# Sequence variants of a minibinder against a DUF4304 domain-containing protein

The target was a DUF4304 domain-containing protein from Pseudorhodobacter.

Target sequence: MHLPSWLRAFIGRPSPPAPPGVDNAVRMHIAASDPDFPAKREAAVSAVIAAIDEVALHHGFDKKPKSWAKKGALGLVSIHLQRSRFGFYCQINLGFQPASHRAEGPWAQDDFVLLGLFFPPDPSLMEERGTITYLDIFKDEASLAPTMRVLDDLALPWLVAHLTDVEAHNRPMRP

Starting binder sequence: SILEKKKRLEELDKQIEEAKNAGDVMDRQYLLVRMAVVLEPYLSPEARKKLTKEEKELLEEWESVFEKQYEELMKILEQ

Co-folded model of the target and the binder:
Amino acid sequence: MHLPSWLRAFIGRPSPPAPPGVDNAVRMHIAASDPDFPAKREAAVSAVIAAIDEVALHHGFDKKPKSWAKKGALGLVSIHLQRSRFGFYCQINLGFQPASHRAEGPWAQDDFVLLGLFFPPDPSLMEERGTITYLDIFKDEASLAPTMRVLDDLALPWLVAHLTDVEAHNRPMRP
Amino acid sequence: SILEKKKRLEELDKQIEEAKNAGDVMDRQYLLVRMAVVLEPYLSPEARKKLTKEEKELLEEWESVFEKQYEELMKILEQ
Repeated sequence: MHLPSWLRAFIGRPSPPAPPGVDNAVRMHIAASDPDFPAKREAAVSAVIAAIDEVALHHGFDKKPKSWAKKGALGLVSIHLQRSRFGFYCQINLGFQPASHRAEGPWAQDDFVLLGLFFPPDPSLMEERGTITYLDIFKDEASLAPTMRVLDDLALPWLVAHLTDVEAHNRPMRP
Repeated sequence: SILEKKKRLEELDKQIEEAKNAGDVMDRQYLLVRMAVVLEPYLSPEARKKLTKEEKELLEEWESVFEKQYEELMKILEQ
């Protein structure tokens, strides 16, 4: 391997107590060097969708072409799989569209909240909490299990409460 | 040859700026790694000896582009 030092420093950078984003360079080099990565990515996306299908069905969501949705008295809640634009990772977004005109709490500022907000705070884990990297899924589909538990146990109960409780946005994301 | 990679390098540079403007640090890093992979076959001293003057000039241009983007990204990742 005859990379210049500036290129090797980027790709092989040592990371003793490092956040996940800094440690991604090796995974990124594997993905960037693999001509089959686009196909592996689509297989990983299918696995993620199948996992979400199962959890979403458990909570009474209906499958839509690009999302999962559940309607109730106070509006509509939704789950979206947001793929990054350039194709290294995806994230699960949660939405609430109130039937009334007034959006409150997190919904006053954003159409969606990230599943990552339901993970424990950890200063060593950057803003990438709950992020799904395709290479991890392709390597081991069981790597989805912690994220699906957070969706099943914490996020969807909190989200679904918005359909019947006007104060649901005030409930703790981690009770 | 590296001349055949010019369009791909230009496309990656544009995409890196798009990821930067969107604030997407992870995709920005991924795209920069993709640019590094495109340049990698030409970086050894042995590979450089085989380059024409035009190819060497293009390689040096894109090494400079990569280095600038790399330094900017590393400042963000180290914060």

All structures and binding outcomes described here were predicted computationally, and none was measured.

(1) The edit A36I lay in helix 2 of the starting binder, the initial parent, where Ala36 touched target Leu7. It was expected to enhance affinity. Ile36 kept the Leu7 contact, while binder Val33 lost its contact with target Phe10. The larger, branched side chain probably covered the leucine more fully than a methyl group could. This variant became the parent.

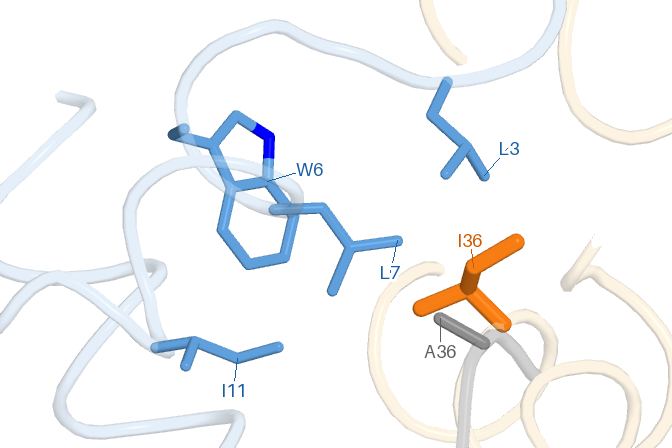
Close-up of A36I, with the old side chain in gray, the new one in orange, and target Leu3, Trp6, Leu7 and Ile11 in blue. These views use one predicted model apiece and draw its polar contacts as dashes; the text goes by what most predictions agree on, which may be fewer bonds.

(2) R48K exchanged one basic residue for another in binder helix 3, where Arg48 had no consistent contact with the target. Predicted affinity was essentially unchanged. Lys48 likewise found no regular partner, and a charge-preserving swap outside the interface presumably gave the target little to respond to. The parent was retained.

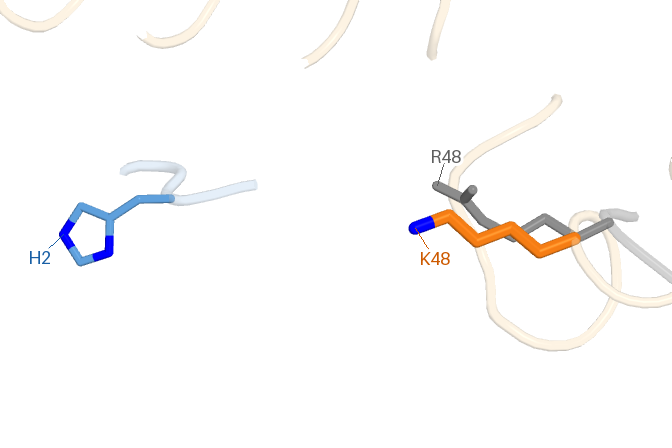
The R48K edit, shown with target His2.

(3) In binder helix 2, E40T replaced a glutamate that formed a hydrogen bond with target His29. The edit was computed to be strongly unfavorable and was discarded. The variant could not be placed reliably on the target, so its contacts were unknown. Threonine, being shorter and uncharged, may have been unable to reach the histidine.

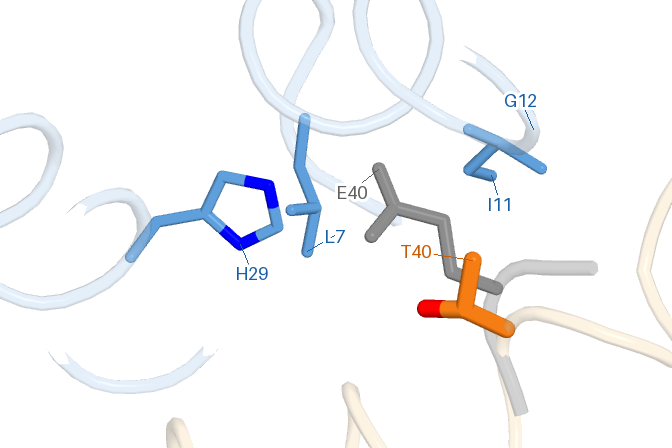
The E40T edit, with target Leu7, Ile11, Gly12 and His29.

(4) Binder Met26, near the start of helix 2, lay against target Phe88, Tyr89 and Thr131 before the edit M26T. A large reduction in affinity was expected, and the parent was kept. No dependable model of the complex emerged. Methionine's long, flexible, nonpolar side chain suits an aromatic surface, which the short, partly polar threonine probably could not cover.

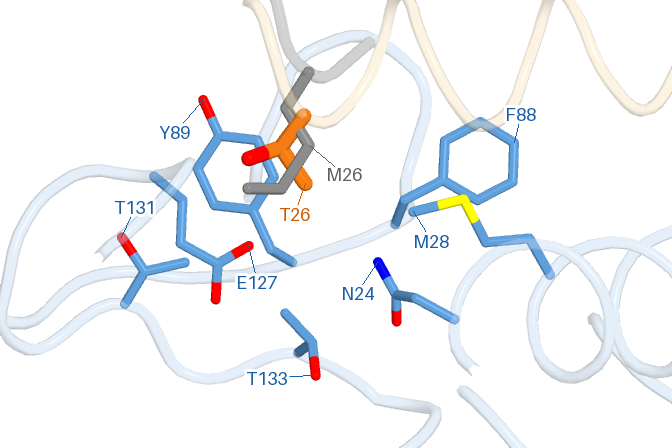
The M26T edit, with target residues including Phe88, Tyr89, Glu127 and Thr131.

(5) R34E reversed the charge of a binder helix 2 residue that rested on target Ala32. This was computed to be unfavorable and was not carried forward. Glu34 only grazed Ala32. Because alanine has no charge, the cost may have come from losing the packing of arginine's long side chain, although a broader electrostatic effect could not be excluded.

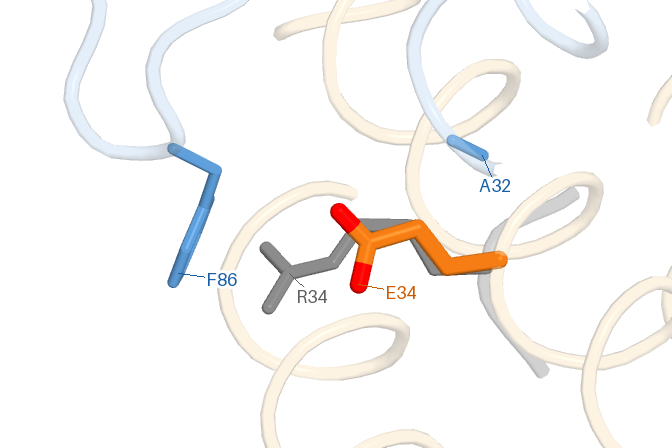
The R34E edit, with target Ala32 and Phe86.

(6) V33G removed the side chain of binder Val33, which touched target Trp6, Met28 and His29 from the middle of helix 2. The edit was expected to reduce affinity sharply, and the parent stood. The bound arrangement of the variant was too uncertain to interpret. Glycine probably left a gap in the interface, and its backbone flexibility may also have loosened the helix.

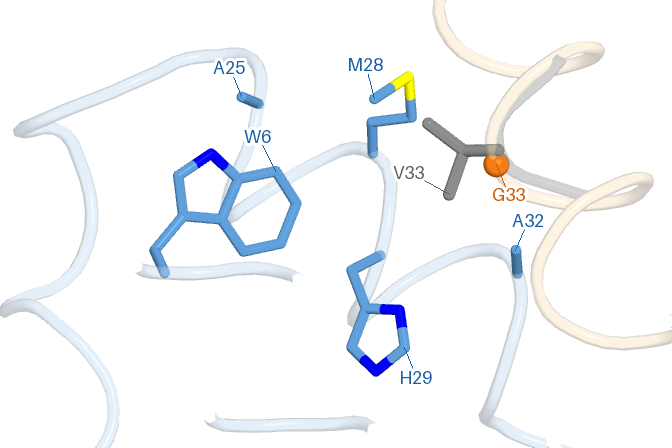
The V33G edit, with target Trp6, Ala25, Met28, His29 and Ala32.

(7) L31V shortened a binder helix 2 side chain that contacted target Phe86. The change was computed to be favorable. Val31 still touched Phe86, but three interactions disappeared: binder Ala19 against target Phe86, the packing of binder Asp24 against target Tyr89, and the hydrogen bond from binder Asp27 to target Ser84. These losses did not explain the gain, though the smaller residue may have let the helix settle differently. The variant, carrying A36I and L31V, became the parent.

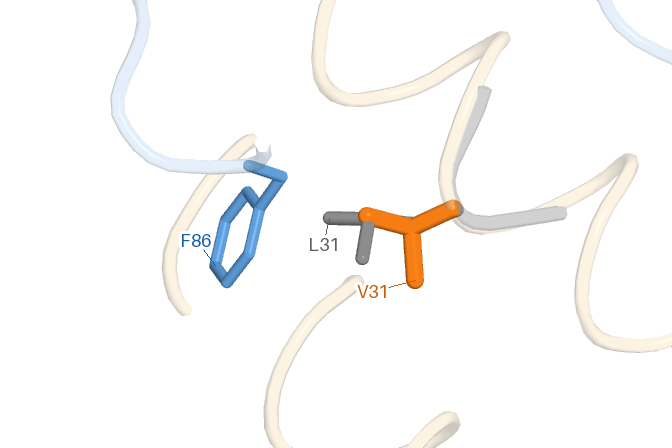
The L31V edit, with target Phe86.

(8) V37S put a small hydroxyl-bearing residue in binder helix 2, where Val37 sat against target His29 and Ala32. Affinity was expected to fall substantially, so the edit was dropped. Ser37 made only marginal contact with either residue, although binder Asp27 regained its hydrogen bond to target Ser84. The site appeared to need the nonpolar bulk of valine.

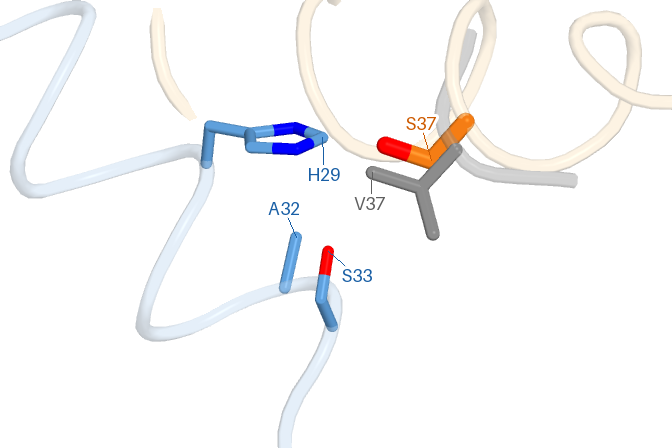
The V37S edit, with target His29, Ala32 and Ser33.

(9) M26D introduced a carboxylate at binder Met26, which in this parent touched target Phe88, Tyr89, Glu127 and Thr131. It was computed to be highly unfavorable and was not kept. No trustworthy bound structure was obtained. As with threonine, the likely cause was the loss of a long nonpolar side chain, here perhaps compounded by repulsion from Glu127.

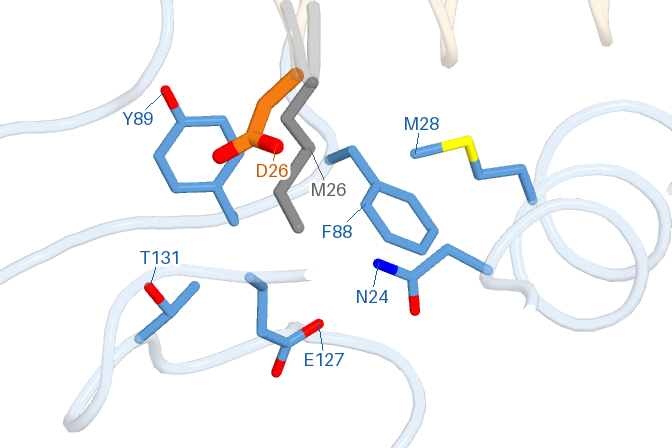
The M26D variant laid onto the parent's pose, with target Asn24, Met28, Phe88, Tyr89, Glu127 and Thr131.

(10) In binder helix 4, F66Y added a hydroxyl to a ring that lay against target Leu3 and Pro4. The computed effect was neutral, leaving the parent in place. Tyr66 only brushed target Met1 and Pro4, and the hydrogen bond between binder Asp27 and target Ser84 returned. Close packing of this ring on the target's N-terminal loop may have mattered little, or the two changes may have offset each other.

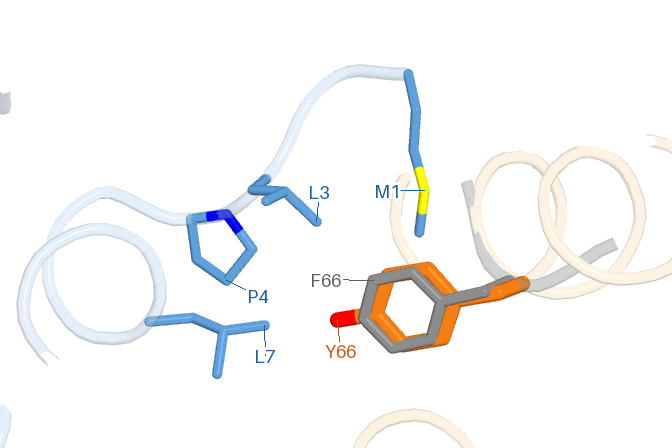
The F66Y edit, with target Met1, Leu3, Pro4 and Leu7.

(11) Binder Tyr30, in helix 2, contacted target Met28, Ala31, Ala32, Phe86 and Phe88, and Y30D replaced it with a short acidic residue. The edit was expected to reduce affinity greatly and was rejected. The variant had no well-defined position on the target. The tyrosine ring had bridged a target helix and an aromatic loop, a largely nonpolar surface that aspartate was probably too small and too hydrophilic to fill.

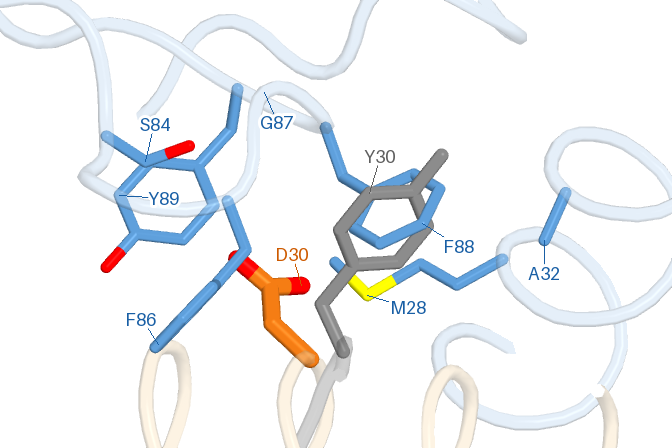
The Y30D edit, with target residues including Met28, Ala32, Phe86 and Phe88.

(12) V33I added one carbon to the binder helix 2 valine that touched target Trp6, Met28 and His29. No appreciable change in affinity was expected, and the parent was retained. Ile33 kept all three contacts and also reached target Ala25. The site evidently had room for the larger residue, but valine seemed already to supply the packing that mattered.

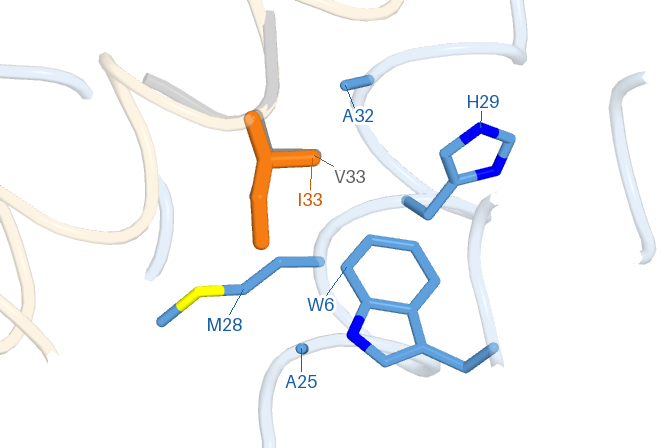
The V33I edit, with target Trp6, Ala25, Met28, His29 and Ala32.

(13) E18S removed a negative charge from binder helix 1, where Glu18 formed a salt bridge with target Arg85. The edit was computed to be neither favorable nor unfavorable and was not adopted. Ser18 formed a hydrogen bond with the same arginine. That bond may have compensated, or the salt bridge may have contributed little, as is common for ion pairs exposed to water.

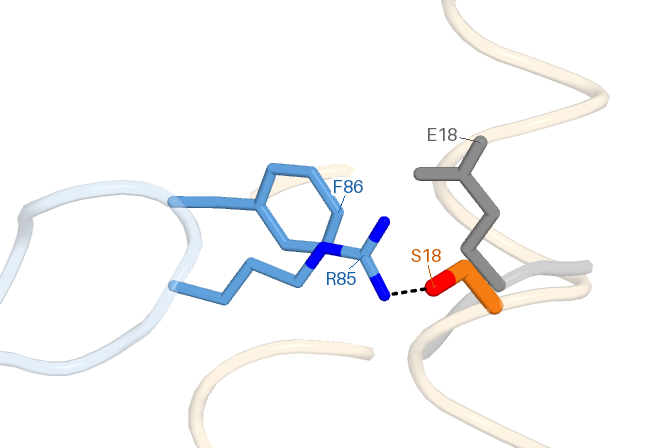
The E18S edit, with target Arg85 and Phe86.

(14) V33A trimmed binder Val33, the helix 2 neighbor of target Trp6, Met28 and His29, to a methyl group. This was expected to reduce affinity, and the parent was kept. Of the three partners, Ala33 touched only Met28. Binder Ala19, Asp24 and Asp27 recovered the interactions lost with L31V, but these apparently did not make up for the missing bulk. Together with the glycine and isoleucine variants, this suggested that the position needed a side chain at least as large as valine.

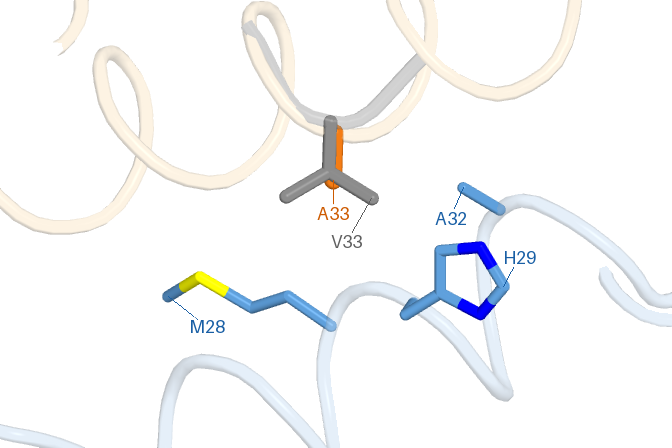
The V33A edit, with the parent binder laid onto the variant's pose and target Met28, His29 and Ala32 drawn.

(15) L43V shortened a leucine at the end of binder helix 2 that contacted target Ile11. Computed affinity stayed about level, so the parent was unchanged. Val43 instead met target Pro4 and Trp6, while binder Ile36 and Phe66 gained contacts with target Phe10, and binder Tyr70 with target Ala9. The target's N-terminal segment may have been able to adopt several comparably good arrangements against the binder.

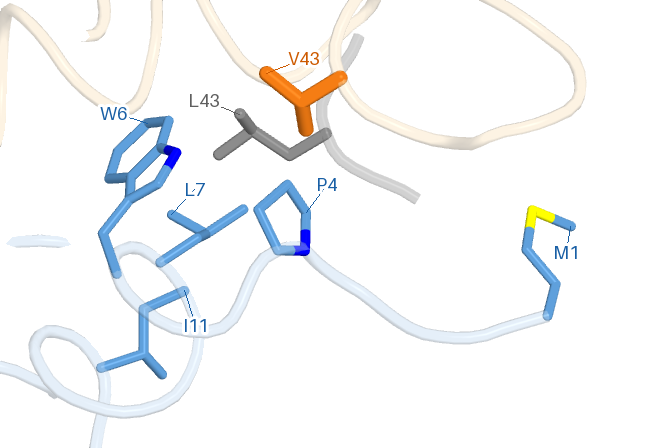
The L43V edit, with target Met1, Pro4, Trp6, Leu7 and Ile11.

(16) E71Y placed an aromatic ring in binder helix 4, where Glu71 made no persistent contact with the target. The edit was expected to leave affinity much as it was and was not taken forward. Tyr71 also lacked a steady partner, which probably accounted for the result. Elsewhere, binder Asp27 bonded to target Ser84 and binder Phe66 reached target Leu7, without evident benefit.

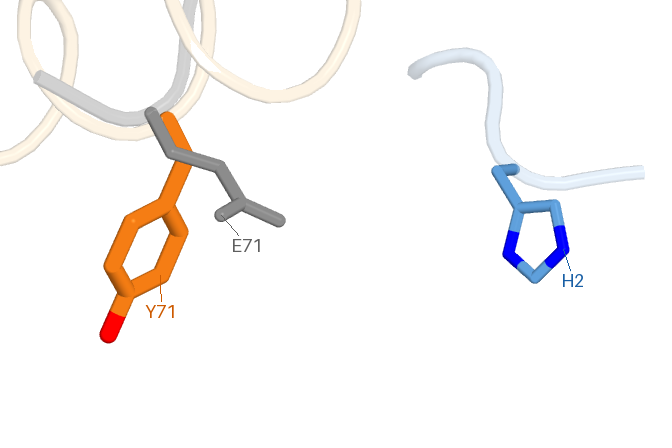
The E71Y edit, with target His2.

The best design overall was variant 7, which carried A36I and L31V. Its interface was modelled with confidence, and the two edits together were expected to enhance affinity greatly over the starting binder.

Final binder sequence: SILEKKKRLEELDKQIEEAKNAGDVMDRQYVLVRMIVVLEPYLSPEARKKLTKEEKELLEEWESVFEKQYEELMKILEQ

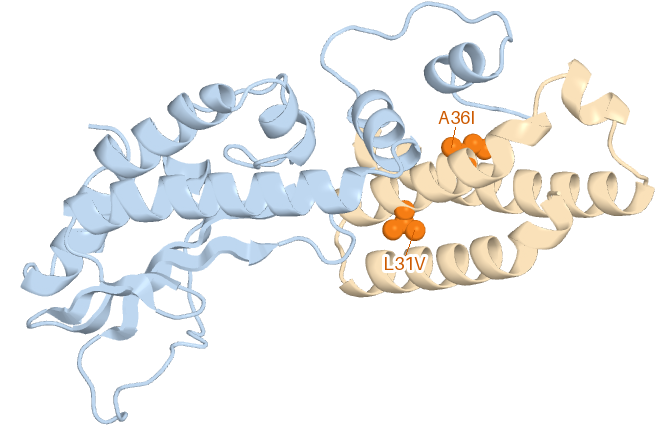
The whole final complex, with the target in pale blue, the binder in pale orange, and the side chains that differ from the start as orange spheres.

The predictions favored a largely nonpolar interface carried by binder helix 2. They called for a long hydrophobic residue at binder position 26, against target Phe88 and Tyr89, and a large ring at position 30, spanning target Met28, Ala32, Phe86 and Phe88. Valine or isoleucine suited binder position 33, and valine suited 37. Binder Glu40, hydrogen-bonded to target His29, was preferred to threonine, and binder Arg34 to glutamate. Both predicted gains came from adjusting hydrophobic size, with a larger residue at binder position 36 beside target Leu7 and a smaller one at 31 beside target Phe86.

Binder positions 18, 43, 48, 66 and 71 each tolerated the one replacement tried, and added contacts alone did not signal higher predicted affinity. The changes to avoid, according to the predictions, were short polar or acidic residues at binder positions 26, 30 and 37, anything smaller than valine at 33, charge reversal at 34, and shortening of the hydrogen-bonding side chain at 40.